The target was eukaryotic translation initiation factor 5A from Candida albicans.

Target sequence: MAEEDHTFETADAGAALTFPMQCSALRKNGHVVIKNRPCKIVDMSTSKTGKHGHAKVHLVAIDIFTGKKLEDLSPSTHNMEVPNVSRQEFQLLDIDDGYLSLMTADGDTKDDVKVPEGELGDKLQSEFDEGKDLIVTIISAMGEEAAISYKEAPKGSA

Starting minibinder, 66 residues: DVLRKIFDTYRRAMRRLSYYYEYLVEKAREEGDEGGEEAVEAQFMKTYNKYMKFFRKIARRRLRRQ

Modelled complex:
């Protein structure tokens, strides 16, 4: 049983995974939850249907982790769930057993993110093995995390 | 050797952290912020200790897997 720390780090206690937003307030390149997936909106169109003209919004979005296209048709006044999406850069310290060991300049650490599949992961592994200093961008939403890009750290003059 | 790569990465990170600390100390001195210099030193030690803890965790994990 993991006991919770009673020192109360309140800044994290109030962070909701999603927040409500009226469908009419959504914008292209914003985010929305569709079928319980955090998605980035890539297209929106609005139409009026029926005699009294209740507006409907057609959303086309891409799941930010899987890349799958998802669509939704909702009344413009309907409250949608919007995922809190964050991006953070980490210095890569180790790649071991398919996992990344990451840290920030502020001392935050993370070691439970998998090496991304495909070309991104292959290149990340290869460049790390060459001894390059790499900065990895981690995207987080709705309890999921993934490495989505990396870059070589800038070389500074000593 | 895998441990050597991890150690080298850690050394580079610590060097970067030290340069950043030196920059912050100089900035505090230029602004005449006497309390600021002390705060920068405390922040450095806090971050350094977090790095050491994380490095030891990673190294220990690698040794157990050998």
């Amino acid at each position: 049983m993991a006991e919770e720390d009673h020192t109360f780090e309140t800044a994290d206690a109030g962070a909701a995974l999603t927040f409500p937003m009226q469908c009419s307030a959504l914008r292209k390149n914003g985010h929305v939850v569709i079928k319980n997936r955090p998605c980035k909106i890539v297209d929106m169109s609005t139409s009026k249907t029926g005699k009294h003209g209740h507006a409907k919004v057609h959303l086309v979005a891409i799941d930010i982790f899987t890349g799958k296209k998802l669509e939704d048709l909702s009344p413009s006044t309907h409250n949608m769930e919007v995922p809190n999406v964050s991006r953070q850069e980490f210095q890569l310290l180790d790649i071991d057993d398919g996992y990344l060991s990451l840290m920030t300049a502020d001392g935050d650490t993370k070691d439970d993110v998998k090496v991304p599949e495909g070309e991104l992961g292959d290149k990340l592994q290869s460049e790390f093995d060459e001894g390059k200093d790499l900065i990895v961008t981690i995207i987080s939403a709705m309890g999921e995390e993934a490495a989505i890009s990396y870059k070589e750290a800038p070389k500074g003059s000593a | 050797d895998v441990l050597r790569k991890i150690f080298d990465t850690y050394r580079r990170a610590m060097r970067r952290l030290s340069y950043y600390y030196e920059y912050l100390v100089e900035k505090a001195r230029e602004e005449g912020d006497e309390g600021g210099e002390e705060a920068v030193e405390a922040q450095f030690m806090k971050t350094y200790n977090k790095y050491m803890k994380f490095f030891r965790k990673i190294a220990r994990r690698r040794l157990r897997r050998q």

All structures and binding changes here were predicted by a computational model, and none was measured.

## Candidate 1

I6T+R12L+R61A reduced predicted binding relative to the starting design, which remained the incumbent. On the binder's first helix, Ile6 had rested against target Asp94, while Arg12 formed a salt bridge with Asp133 and a hydrogen bond to the Gly131 backbone. On the second, Arg61 had engaged target Ser101 and Asp111. The mutant could not be placed reliably, plausibly because leucine and alanine offered those acidic partners no charge.

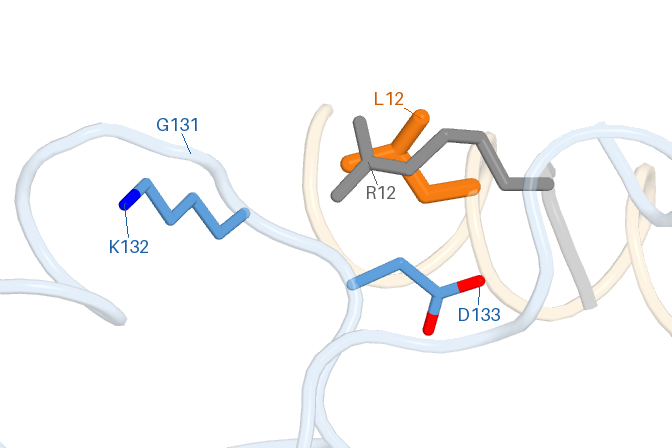
R12L beside target Gly131, Lys132 and Asp133, with the old side chain gray, the new one orange and target residues blue. Throughout, dashed lines are the polar contacts of just the one model drawn; only those that persist from model to model count as bonds in the text.

## Candidate 2

With R11L+R29E+T47V, predicted binding was essentially unchanged, and the mutations were not kept. Binder positions 11 and 29, on helix 1, made no consistent contact before or after. On helix 2, Thr47 had only grazed a target loop, and the similarly sized, nonpolar valine settled against its Asp106 and Gly107 without evident benefit.

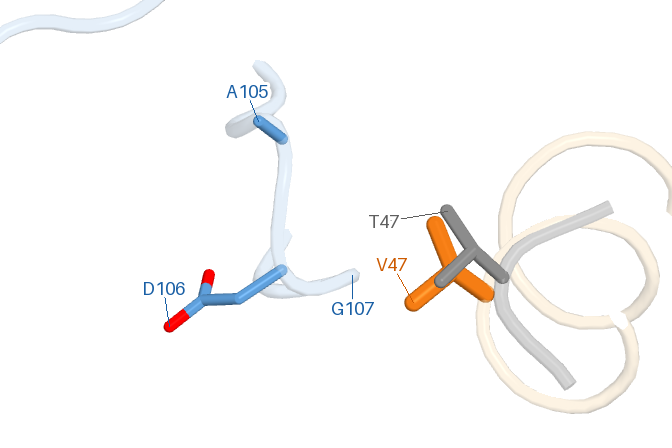
T47V beside target Ala105, Asp106 and Gly107.

## Candidate 3

Y19K+F54P left predicted binding about the same, so the incumbent stood. Binder Phe54 had covered a broad target patch including Leu93, Ser101, Met103 and Thr109. Proline, which tends to distort helices, reached only Leu93, Met103 and Gly107. The binder shifted: its new Lys19 paired with target Asp133, while its Arg12 switched from Asp133 to Asp94. Gains and losses may have cancelled.

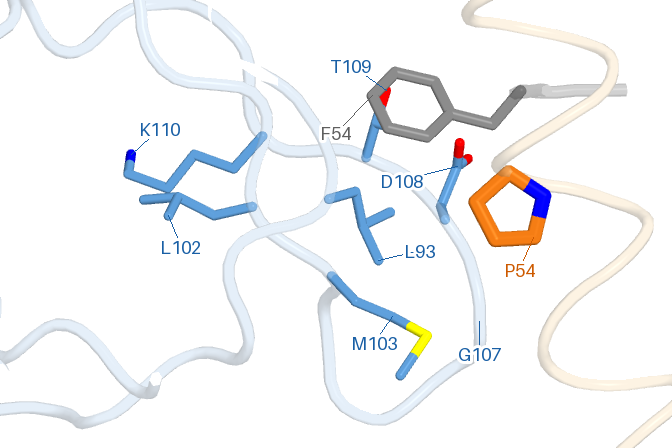
F54P with target residues including Leu93, Met103, Gly107 and Thr109.

## Candidate 4

The A13R+F54M mutant was expected to be a weaker binder and was dropped. Binder Ala13, on helix 1, had lain just within reach of target Gln91 and Met103. Arginine may have crowded that space, and flexible methionine may have replaced the Phe54 ring poorly. No dependable pose emerged to help separate the two effects.

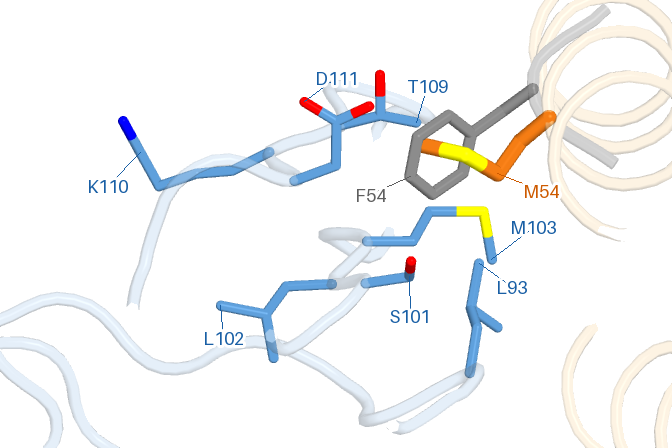
F54M with target residues including Leu93, Ser101, Met103 and Asp111.

## Candidate 5

R62N+R65N gave weaker predicted binding, and the incumbent was retained. Near the end of helix 2, binder Arg62 had formed salt bridges with target Asp94 and Asp96 and a hydrogen bond to the Ile95 backbone. Binder Arg65 had also paired with Asp96. The mutant's placement was uncertain, but short, neutral asparagines probably complemented this acidic strand less well.

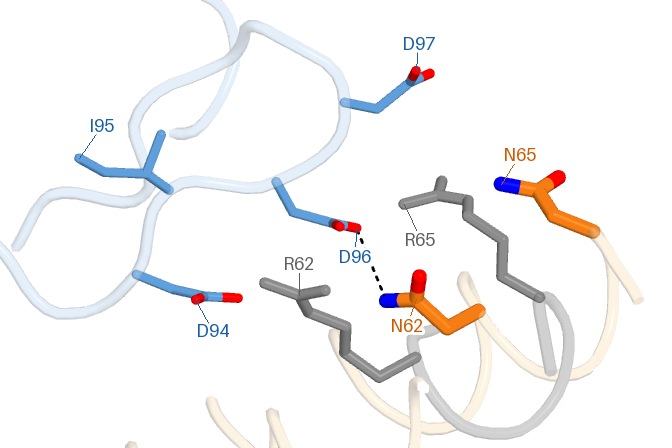
R62N+R65N beside target Asp94, Ile95, Asp96 and Asp97.

## Candidate 6

For A13L+R62K, predicted binding was reduced, and neither mutation was adopted. Lysine preserved the charge at binder position 62 but lacked the forked guanidinium group that suited arginine to target Asp94 and Asp96. Leucine added bulk at binder position 13, near target Met103. Either could have been responsible, and the complex was too poorly defined to tell.

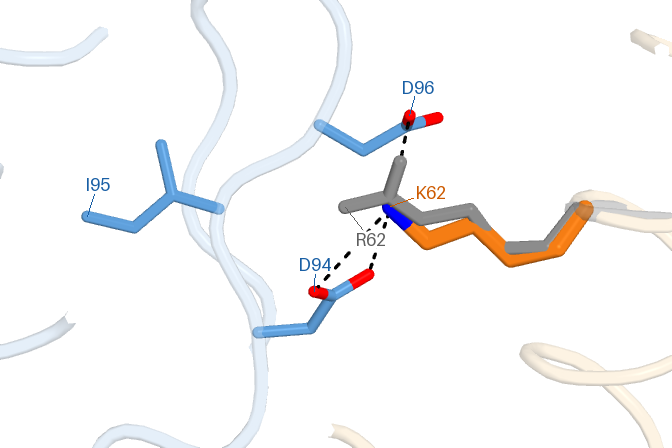
R62K beside target Asp94, Ile95 and Asp96.

## Candidate 7

K50I+R62I weakened predicted binding and was set aside. Binder Lys50, on helix 2, had leaned on target Gly107, while Arg62 had paired with Asp94 and Asp96. No trustworthy pose was obtained. Removing positive charge near an acidic surface was a likely cost, particularly since isoleucine's side chain could offer no hydrogen bond in exchange.

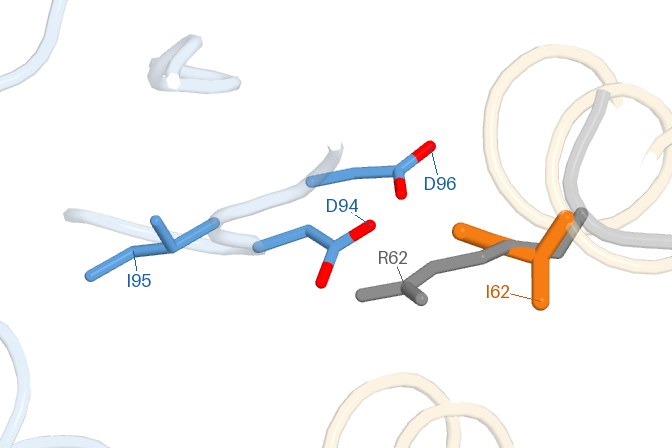
R62I, overlaid on the incumbent's pose, beside target Asp94, Ile95 and Asp96.

## Candidate 8

Predicted binding was weaker with K5Q+T9Y+R61L, leaving the starting design in place. The mutations removed the charges that had linked binder Lys5 to target Asp129 and binder Arg61 to target Asp111. They also put a large ring where binder Thr9 had met target Leu93. Lost attraction and crowding were both possible, though the mutant's position remained unresolved.

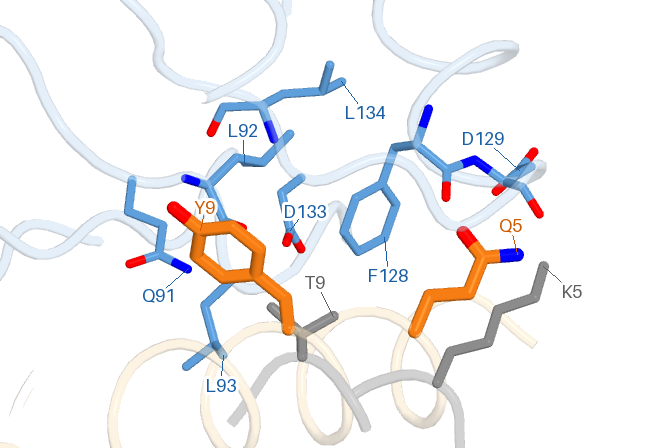
K5Q+T9Y, overlaid on the incumbent's pose, with target residues including Leu93, Phe128 and Asp129.

## Candidate 9

T9V+R16P greatly improved predicted binding, and this candidate became the incumbent. On helix 1, Val9 kept threonine's contact with target Leu93 and added Asp94. Binder Arg16 had hydrogen-bonded to target Gln91 and paired with Asp133, whereas proline sat against Gln91 and Ala105.

The binder also moved. Its Arg12 gave up the Asp133 salt bridge, lay against target Leu93 and Phe128, and hydrogen-bonded to the Leu93 backbone. Binder Ile6 left Asp94, and binder Tyr51 lost its hydrogen bond to the target Thr104 backbone. Compact, nonpolar side chains may have let helix 1 seat more snugly, although neither mutation was tested alone.

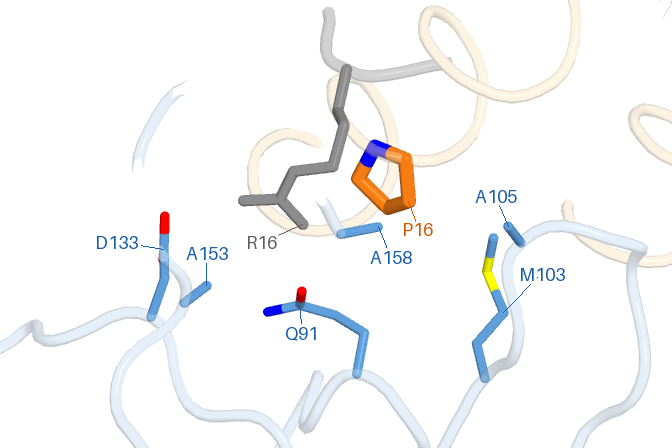
R16P with target residues including Gln91, Ala105 and Asp133.

## Candidate 10

Adding L17I+Y20F reduced predicted binding, so the incumbent was kept. Binder position 17, on helix 1, touched target Met103 with either side chain. Binder Tyr20 had contacted target Ala105 and Asp106, but phenylalanine, lacking the hydroxyl, retained only Ala105. That loss, or isoleucine's lower helix preference, may have outweighed a new salt bridge from binder Arg15 to target Asp133.

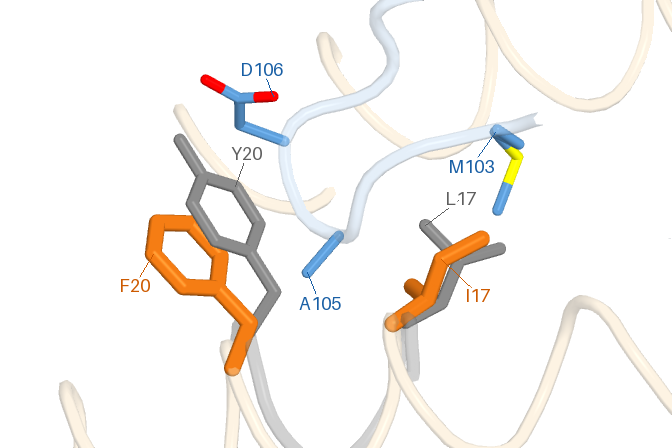
L17I+Y20F beside target Met103, Ala105 and Asp106.

## Candidate 11

The candidate carrying R12Y+A13V was expected to be a much weaker binder and was discarded. Binder Arg12 had combined a backbone hydrogen bond with packing against target Leu93 and Phe128, a dual role that a rigid tyrosine would probably struggle to fill. Binder Ala13 already touched target Met103, so valine may not have fitted. No reliable arrangement was found.

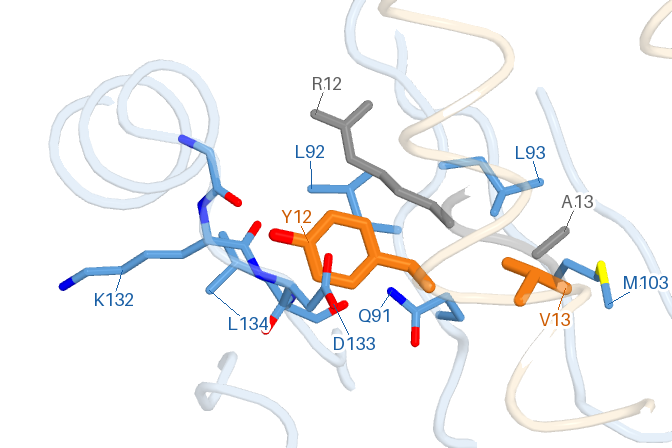
R12Y+A13V, overlaid on the incumbent's pose, with target residues including Leu93, Met103 and Asp133.

## Candidate 12

Predicted binding was stronger with A13G+R62Y, and both mutations were carried forward. Binder Gly13 only brushed target Leu93 and Met103, where alanine had rested on Met103. Binder Tyr62 replaced arginine's salt bridges with packing and a hydrogen bond to target Asp94, while binder Arg61 picked up Asp96. Binder Phe54 and Ile58 lost some packing.

Asparagine, lysine and isoleucine at position 62 had all accompanied weaker predicted binding, though with different partner mutations and an earlier incumbent. Tyrosine's ring and hydroxyl may have suited the site, or glycine may have eased a tight fit.

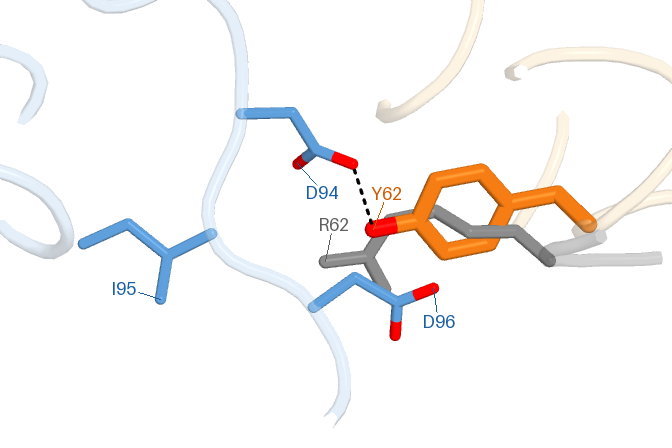
R62Y beside target Asp94, Ile95 and Asp96.

## Candidate 13

V9I+F54S+R61L lowered predicted binding and was not retained. Binder Ile9 reached target Leu93 as well as Asp94, but Ser54 held only Thr109, through packing and a hydrogen bond, giving up the ring's contacts with Leu93, Ser101 and Asp111. Binder Leu61 could not pair with target Asp96, and the salt bridge from binder Lys57 to target Asp111 also disappeared. The losses along helix 2 probably dominated.

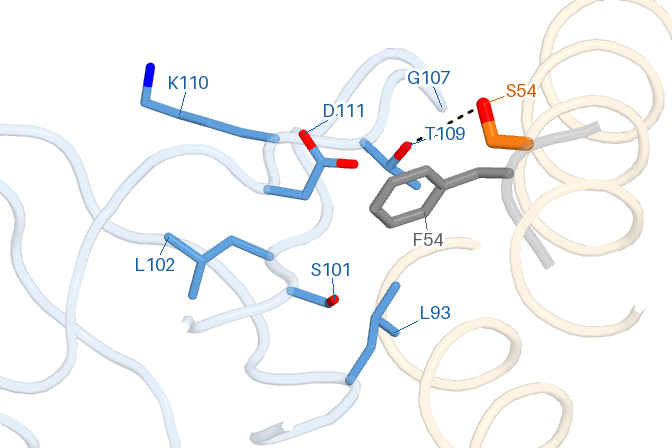
F54S with target residues including Leu93, Ser101, Thr109 and Asp111.

## Candidate 14

With R11N+Y19S+F54Q, predicted binding was weaker, and the incumbent stayed. By this stage binder Arg11 had paired with target Asp133, and binder Tyr19 had engaged Ser157 and Ala158 at the target's C terminus. Neither replacement maintained a contact. Binder Gln54 touched only target Thr109, suggesting that a polar side chain covered this patch poorly, although its share of the loss was unclear.

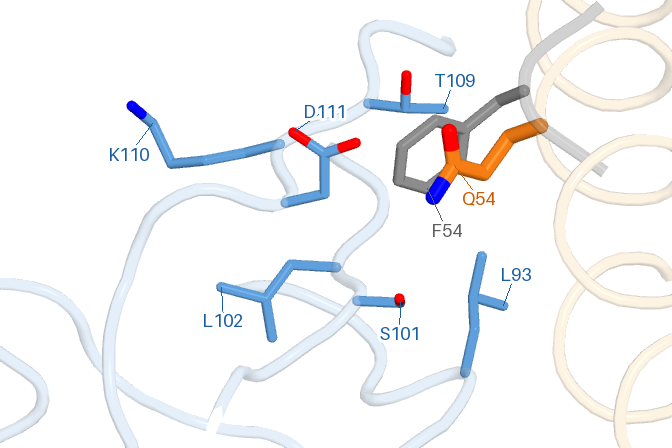
F54Q with target residues including Leu93, Ser101, Thr109 and Asp111.

## Candidate 15

R12Y+G13M sharply reduced predicted binding and was rejected. It removed the binder arginine that lay against target Leu93 and Phe128, and introduced a long side chain where glycine had approached Leu93 and Met103. The complex could not be modelled with confidence. As in candidate 11, losing Arg12 coincided with enlarging position 13, so the effects could not be separated.

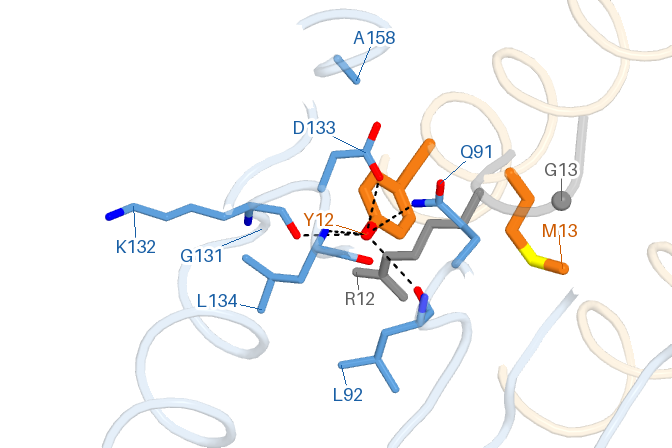
R12Y+G13M with target residues including Gln91, Leu92 and Asp133.

## Candidate 16

The Y19A+K50R+Y51F mutant was expected to be a stronger binder and became the incumbent. Binder Lys50 had only skimmed the target around Gly107, whereas arginine formed a salt bridge with Asp108. Binder Phe51 kept tyrosine's contact with target Met103 and added Leu93, plausibly a good setting for a ring without a hydroxyl.

Ala19 released the target's C terminus, suggesting that this contact was dispensable. Binder Arg15 moved from the target Pro154 backbone to Asp133, and binder Phe54 regained target Lys110. No single mutation could be credited.

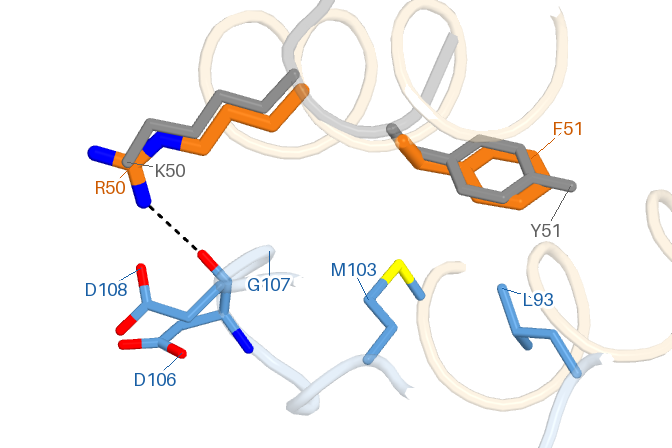
K50R+Y51F with target residues including Leu93, Met103 and Asp108.

## Final design and target preferences

Candidate 16 was the best overall, carrying T9V+A13G+R16P+Y19A+K50R+Y51F+R62Y, with far stronger predicted binding than the start and a confidently modelled interface.

Final sequence: DVLRKIFDVYRRGMRPLSAYYEYLVEKAREEGDEGGEEAVEAQFMKTYNRFMKFFRKIARRYLRRQ

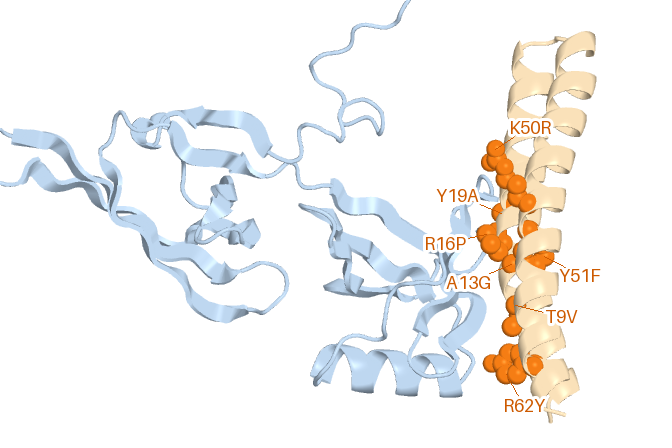
The final complex, with the target pale blue, the binder pale orange and side chains that differ from the start as orange spheres.

The predictions favored nonpolar cover for target Leu93 and Met103, supplied by binder Leu17, Phe51 and Phe54. On helix 1, they favored compact residues at positions 9, 13 and 16, with Arg12 reaching target Phe128 and the Leu93 backbone. Around this center, positive binder side chains met target aspartates: Arg11 and Arg15 at Asp133, Arg50 at Asp108, Lys57 at Asp111, and Arg61 and Arg65 at Asp96. Binder position 62 appeared to suit a large hydrogen-bond donor, tyrosine or arginine, facing target Asp94.

The predictions argued against anything larger than alanine at binder position 13, replacing Arg12 or Arg61 with uncharged residues, and putting serine or glutamine at position 54. Because every candidate combined mutations, these preferences remained inferences from the overall pattern.